The target is the major pilin protein FimA from Francisella, possibly a single domain of it.

Target sequence: MTYSIIAKKGKQYGVGTITASVAVGGFVHHALPNQIVSATQGYYTNHLYHYWSEELLKAQNSTQVLKEIIKKDSNSNYRQFILMDKQGNTAGWTGEFNDSFCGHILKKNLAVAGNRLAGKQVLDNMISAYENSKSDDFVGQIIDSLEAGLLAGGDKQGAVSIAVRVVSEDLPPCDLRVDYSENGVITDIRKLYSYYTANSYQEFIKSIPTINNPHKAG

Starting nanobody (VHH), numbered sequentially along the chain: QVQLQESGGGLVQAGGSLRLSCAASGRTSSIKIMGWFRKAPGKEREFVAAINFIEDSTYYADSVKGRFAFSRDNAKNTVYLQMNSLKPEDTAVYYCVASDVSFTNLEDPNLYDYWGQGTQVTVSS

Co-folded model of the target and the binder:
């Protein structure tokens, strides 16, 4: 069981993923500011889809890139992939050999995908929770979406890992990984995020370069 | 390969109705989106409606919302466009389209892999 959200909010690009295995943030998601946000999963995951997409997006939109990738990978029917370009257009693929329930929902600036889910309501509730989130910031909105998927029955075998990555040209990456959860994936990532937002850590984040201020020191 | 065959076009008075059909044949299991575009003389191809088979969701251009209804017969690999309250502005050649992948920029005709031959719809005032 794996499910993911990719989203764009203003200049921020974000991806969040939950899985029943360890270290989901290692392979499943990818984000670069003003370039790409994507998630790759499936019965047999192909993490190279991130790298192929990153290169191809230099000259093509997300839909064209996805078409090329699917033709290039002779085993594409085992894969699941959602992709967003810098314009916020999304494209998606759920191969025929994925375990049910599997699917994706695509919107401008937002997409969700999952496989081996309890049902389509996991994806529907992820979308609704993201769009109706009362969280003050983008990371919180992504966590709210992931939590709604879990509550809708996204986890019959227990979620083991969770990750969120948010990038922009104006801030260093926020890259939160719970590679093995001890207290529940939502509990653990919200605790990790509280440490990330603490004043002392945020002073460090403000002291290092960004894409828009690449020579900053202090 | 996939082949698309439209039917159901014709001449109708303003305020009338037509139902377009599109039958898909060939390697139809690869299709993820089916839809309709239209082309009027002197205008560019315009998105009308689409269904995403993975999401089981339908989408409409603003100009046809509430008047057109998209439906599907999975047993026959056929989609339908019920067009009600037709206006002279709806006069066009209507094309059935399909794609092997899902995407959100549905209005871009260049992203559709397969195109039918088209069926003429004429709405007289």
């Amino acid at each position: 069981m794996t499910y993911s959200i990719i989203a764009k909010k203003g200049k921020q690009y974000g991806v969040g993923t939950i899985t029943a295995s360890v270290a989901v943030g290692g392979f499943v998601h990818h984000a670069l500011p003003n370039q790409i946000v994507s998630a790759t999963q499936g019965y047999y995951t192909n993490h190279l889809y991130h790298y192929w997409s990153e290169e191809l997006l230099k000259a093509q939109n997300s839909t064209q890139v996805l078409k090329e990738i699917i033709k290039k990978d002779s085993n594409s029917n085992y894969r699941q992939f959602i992709l967003m370009d810098k314009q916020g257009n999304t494209a998606g693929w759920t191969g025929e050999f994925n375990d049910s329930f599997c699917g994706h929902i695509l919107k401008k600036n937002l997409a969700v995908a999952g496989n081996r889910l309890a049902g389509k309501q996991v994806l529907d509730n992820m979308i609704s929770a993201y769009e109706n989130s009362k969280s003050d910031d983008f990371v919180g909105q992504i966590i709210d979406s992931l939590e709604a998927g879990l509550l809708a029955g996204g986890d019959k075998q227990g979620a083991v890992s969770i990750a969120v990555r948010v990038v922009s040209e104006d801030l260093p990456p926020c890259d939160l990984r719970v590679d093995y959860s001890e207290n529940g994936v939502i509990t653990d990532i919200r605790k990790l995020y509280s440490y990330y937002t603490a004043n002392s850590y945020q002073e460090f984040i403000k002291s290092i370069p960004t894409i828009n201020n690449p020579h900053k020191a202090g | 390969q996939v082949q698309l065959q439209e039917s159901g076009g014709g001449l109708v008075q303003a305020g009338g109705s037509l139902r377009l059909s599109c039958a898909a044949s060939g390697r139809t299991s690869s299709i993820k989106i089916m839809g309709w575009f239209r082309k009027a003389p002197g205008k560019e191809r315009e998105f009308v409606a689409a269904i995403n088979f993975i999401e089981d969701s339908t989408y409409y251009a603003d100009s046809v919302k509430g008047r057109f209804a998209f439906s599907r017969d999975n047993a026959k690999n056929t989609v339908y466009l019920q067009m009600n309250s037709l206006k002279p502005e709806d006069t066009a050649v209507y094309y059935c389209v399909a794609s092997d992948v899902s995407f959100t920029n549905l209005e871009d005709p260049n992203l559709y892999d397969y195109w039918g031959q088209g069926t003429q719809v004429t709405v007289s005032s």

All structures and outcomes here are computed predictions, and none has been tested by experiment.

The change S29N, in the binder's CDR1, leaves the score about level with the starting design, which remains the baseline. Serine only grazes E96 in a target loop, and asparagine does the same. The polar amide finds no new partner there.

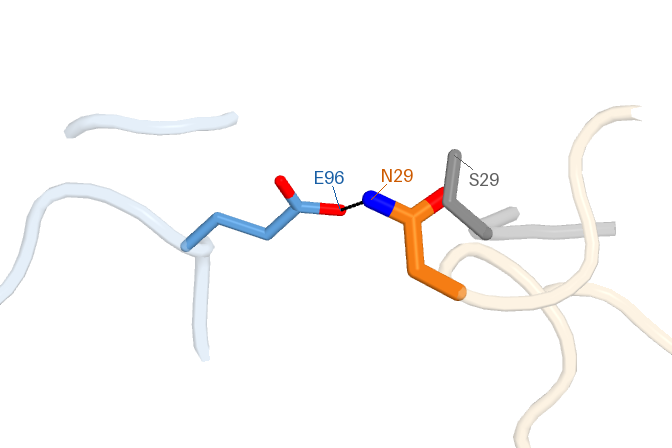
S29N beside target E96, with the old side chain in gray, the new one in orange and target residues in blue. The close-ups each come from a single predicted structure, whose polar contacts are dashed; the text counts only contacts that most of the models share.

S29F is also comparable to the baseline by the score and is not retained. Even a large aromatic ring makes only marginal contact with target E96. Since three quite different side chains fare alike, binder position 29 appears to lie at the fringe of the interface.

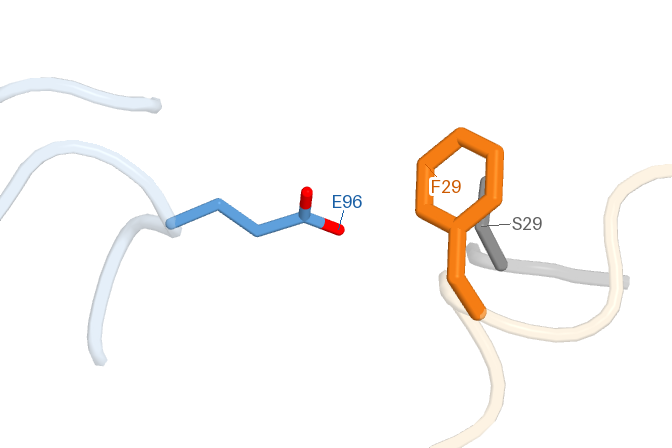
S29F shown with target E96.

L111P, in CDR3, is far inferior by the score and is dropped. The binder's leucine rests against T63 and Q64 on a target helix, while its backbone forms a hydrogen bond with target K67. With proline, no reliable binding arrangement is predicted. Proline shortens the hydrophobic reach and restricts the backbone, and either effect could disturb the loop's fit to the helix.

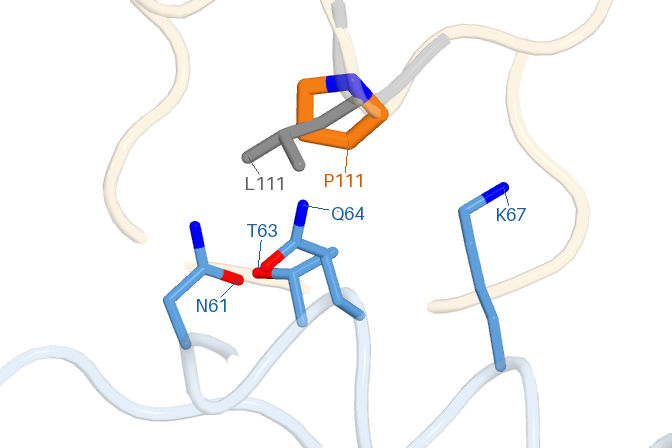
L111P with target N61, T63, Q64 and K67.

By the score, D113V falls far below the baseline. This CDR3 aspartate forms a salt bridge with target K67, and the valine variant cannot be placed on the target with confidence. Valine offers the lysine neither a charge nor a side-chain hydrogen-bond acceptor, which suggests that the ion pair matters. The aspartate stays.

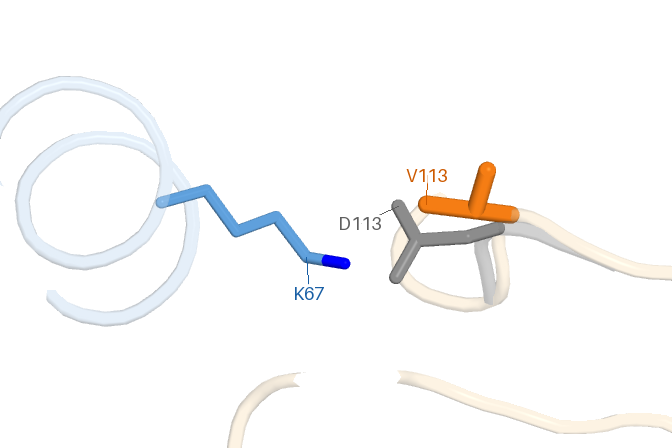
D113V near target K67, with the variant overlaid on the earlier design's pose.

D113Q likewise proves far inferior by the score and is discarded. Again, the modelled complex is too uncertain to yield contacts. Glutamine can form hydrogen bonds, but it is neutral and one carbon longer than aspartate. Polarity alone therefore seems insufficient to replace the salt bridge with target K67.

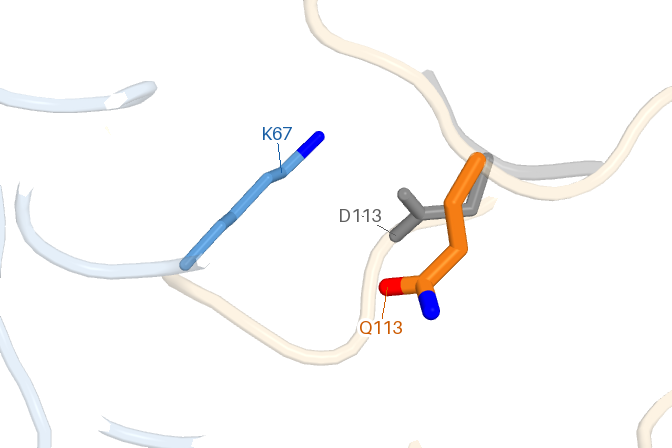
D113Q and target K67.

N52D, in CDR2, is superior by the score and becomes the baseline. The asparagine has no persistent contact with the target, whereas the aspartate just reaches target H104. Elsewhere, binder D113 gains close contact with target K67 in addition to its salt bridge, and binder S99 loses its hydrogen bond to that lysine. A carboxylate near a histidine may be favorable, but these small shifts do not clearly explain the gain.

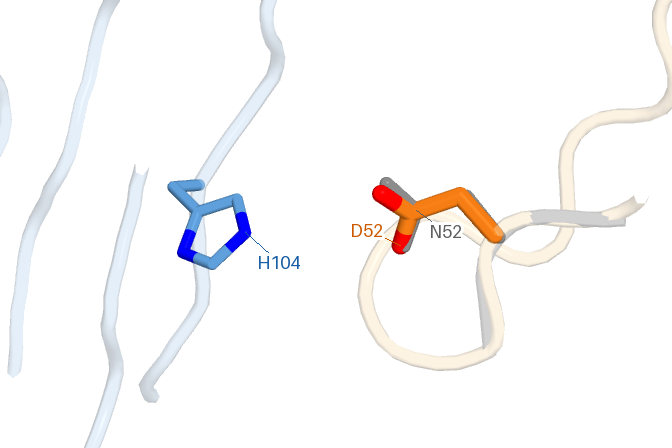
N52D next to target H104.

The variant E55F+N105H is inferior to the new baseline by the score, so neither change is kept. In CDR2, the binder's E55 lies against target H104 and I105 and hydrogen-bonds to the backbone of target L106. Phenylalanine cannot make that bond, and instead contacts target F101, I105, K120, L123 and D124. In CDR3, H105 touches target N89 just as the asparagine does, while binder D113 loses its added close contact with target K67. The wider hydrophobic contact may be a poor trade for a hydrogen bond to the strand, although the effects of the two changes cannot be separated.

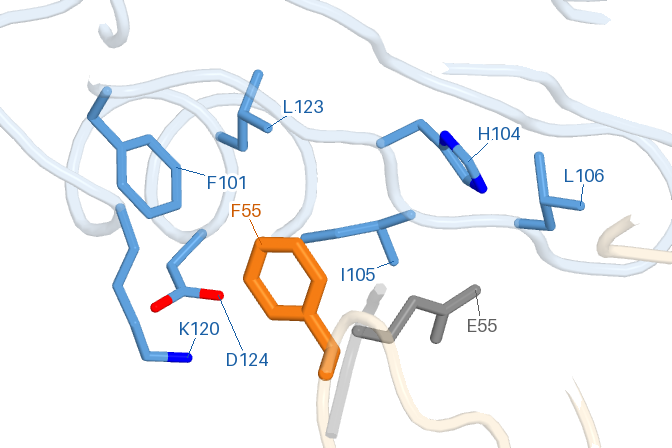
E55F among target F101, H104, I105, L106, K120, L123 and D124.

With L111I, the design is far inferior by the score, and leucine is retained. The binder's isoleucine preserves the backbone hydrogen bond to target K67 and the contact with target T63, but loses contact with target Q64. That loss alone seems small for so large a drop. Isoleucine branches closer to the backbone than leucine does, so this result and the proline result together suggest that the position is sensitive to shape and backbone freedom.

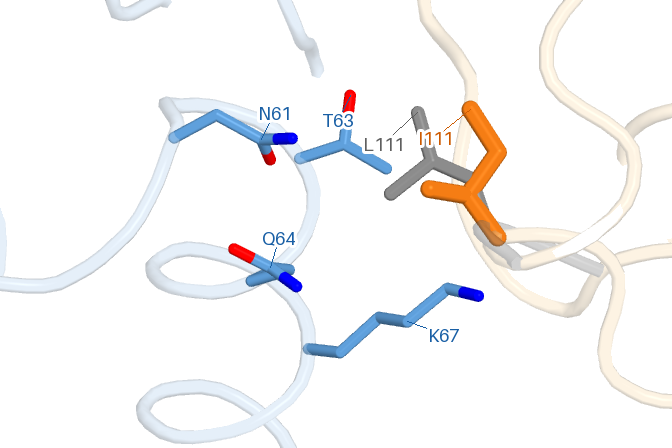
L111I with target N61, T63, Q64 and K67.

F103W+D113N, both in CDR3, gives a variant that is far inferior by the score and is set aside. In the baseline, binder F103 sits against T63 on the target helix and A91 on a target strand, while binder D113 pairs with target K67. The variant has no dependable predicted pose. Tryptophan may crowd the space between helix and strand, but asparagine also removes the charge at 113. Because both earlier neutral replacements there fare as poorly, the drop cannot be assigned to the tryptophan.

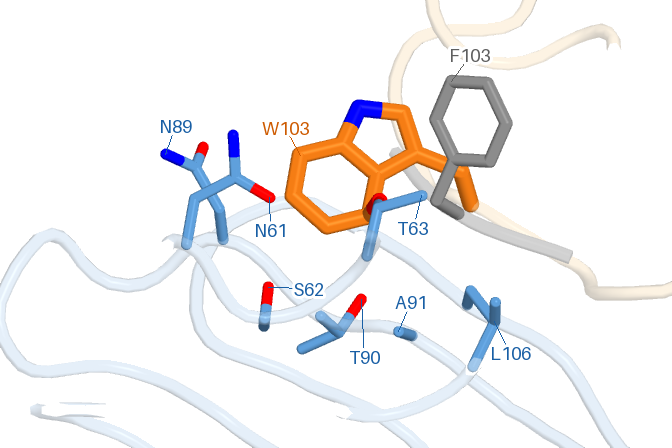
F103W amid target N61, S62, T63, N89, T90, A91 and L106.

The score places S102F far below the baseline, and the change is not adopted. This CDR3 serine makes a backbone-to-backbone hydrogen bond with G92 on a target strand, hydrogen-bonds to target H104 and fits closely against both. With phenylalanine, the binder's position on the target becomes uncertain. The ring lacks a hydroxyl and is probably too large for a site where the two backbones meet.

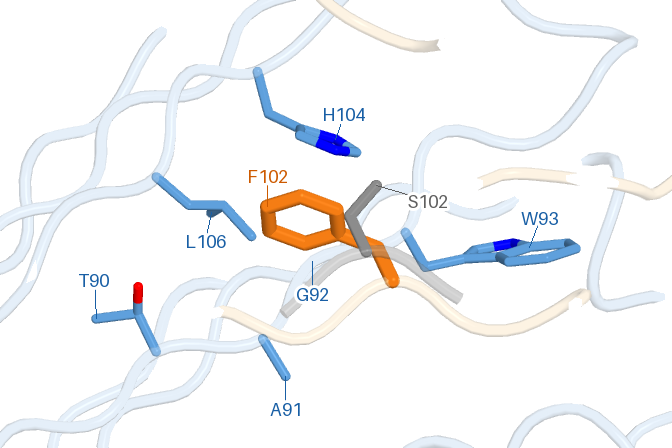
S102F overlaid on the earlier design's pose, with target T90, A91, G92, W93, H104 and L106.

S102I is also far inferior by the score, so serine stays. No trustworthy complex is predicted for this variant either. Isoleucine is smaller than phenylalanine, yet still bulkier than serine and unable to hydrogen-bond to target H104 through its side chain. Both results point to a need for a small polar residue, without distinguishing size from polarity.

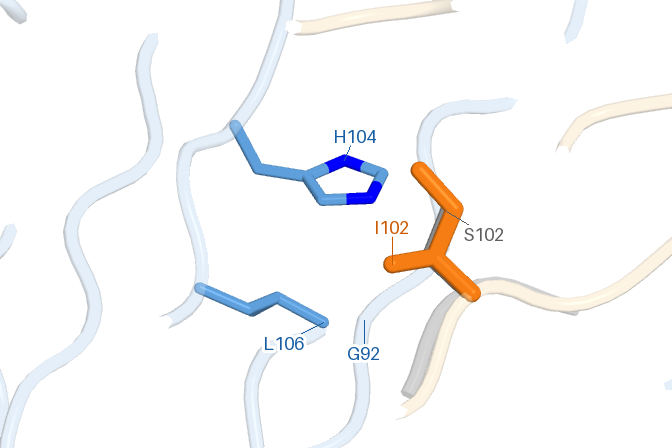
S102I beside target G92, H104 and L106.

I54V+T104W is superior by the score, and both changes join N52D in the baseline. In CDR2, the binder's valine keeps the isoleucine's contacts with target G103 and H104. In CDR3, the original threonine makes several hydrogen bonds with target T90 and lies against target L106 and K107. Tryptophan keeps only the backbone-to-backbone bond among these, but adds a hydrogen bond to target N89 and spreads across target N89, T90, L106, K107 and K108. Binder F103 meanwhile loses contact with target A91. The broader coverage of the strands may help, but neither change is tested alone.

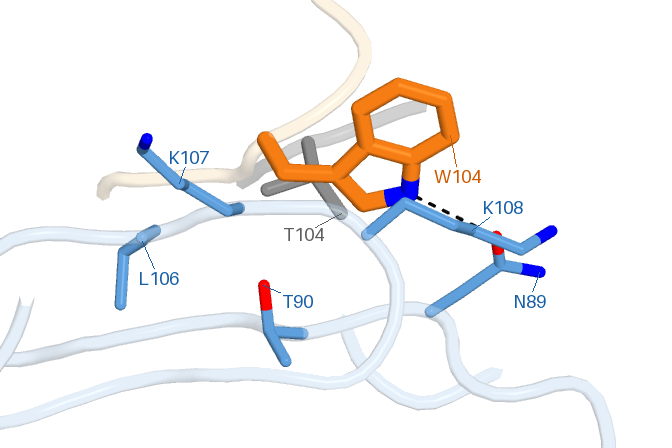
T104W with target N89, T90, L106, K107 and K108.

W104N is about equal to this baseline by the score, and tryptophan remains in place. The binder's asparagine gives up the hydrogen bond to target N89 and the contact with target K108. It still touches target N89, T90, L106 and K107, and it restores the threonine-like hydrogen bonds to T90. A large ring is thus apparently not essential, perhaps because polar bonds compensate for the smaller surface. All three residues tried here share the backbone pairing with target T90.

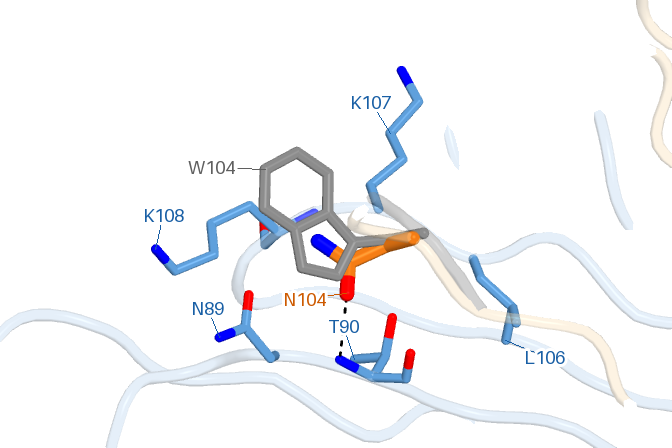
W104N with target N89, T90, L106, K107 and K108.

F103I comes out far inferior by the score and is rejected. The binder's phenylalanine now contacts only target T63, yet replacing it leaves the predicted pose unreliable. That single contact does not fully account for the size of the effect. The flat ring may fill the space beside the helix, or support the CDR3 conformation, in a way that branched isoleucine cannot.

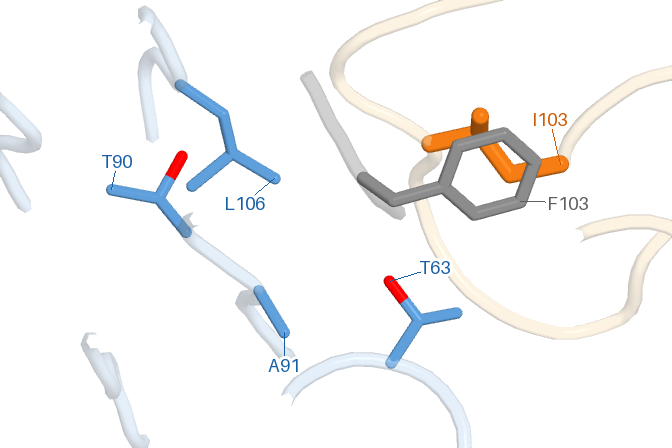
F103I near target T63, T90, A91 and L106.

S99D, in CDR3, makes no appreciable difference by the score and is not carried forward. In the baseline, the binder's serine is only in slight contact with target K67, whereas aspartate forms a salt bridge with it. The lysine is already paired with binder D113, so a second carboxylate may add too little to offset the cost of shedding its bound water.

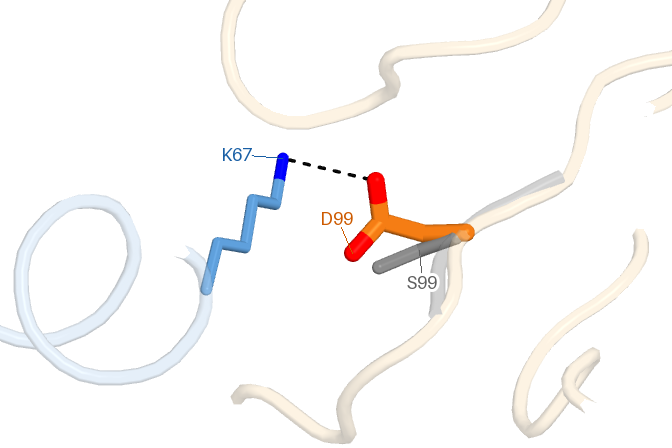
S99D and target K67.

The best design overall carries N52D+I54V+T104W. It is far superior to the starting nanobody by the score, and its interface is predicted with confidence.

Final sequence: QVQLQESGGGLVQAGGSLRLSCAASGRTSSIKIMGWFRKAPGKEREFVAAIDFVEDSTYYADSVKGRFAFSRDNAKNTVYLQMNSLKPEDTAVYYCVASDVSFWNLEDPNLYDYWGQGTQVTVSS

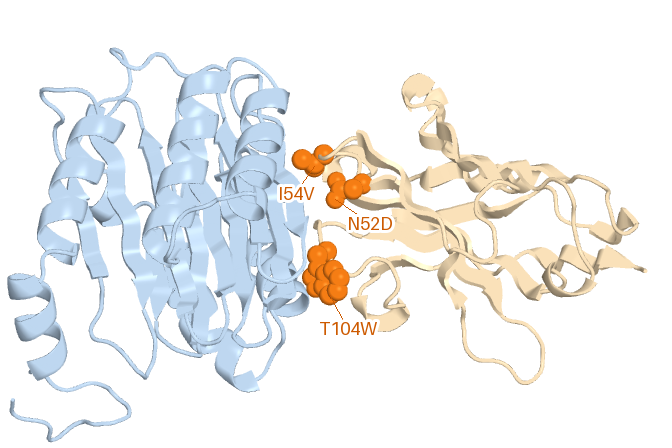
The whole final complex, with the target in pale blue, the binder in pale orange and side chains that differ from the start as orange spheres.

The predictions favor a binder whose CDR3 engages both the target helix bearing T63 and K67 and the neighboring strands. Along the helix, they favor aspartate at binder position 113 to pair with K67, leucine at 111 and phenylalanine at 103 against T63. Binder V101 also contacts target L66 and K67, and binder K32 contacts target W93, although neither is varied. Along the strands, the binder's backbone pairs with target G92 and T90 through positions 102 and 104. Position 102 favors a small serine that hydrogen-bonds to target H104, while 104 accepts either tryptophan or asparagine. In CDR2, the favored combination is D52 near target H104, V54 against target G103 and H104, and E55 bonded to the backbone of target L106.

The predictions argue against neutral residues at binder position 113, proline or isoleucine at 111, bulky hydrophobic residues at 102 and isoleucine at 103. E55F+N105H is disfavored as a pair. Neither the changes at peripheral position 29 nor a second acidic partner for target K67 brings a predicted benefit.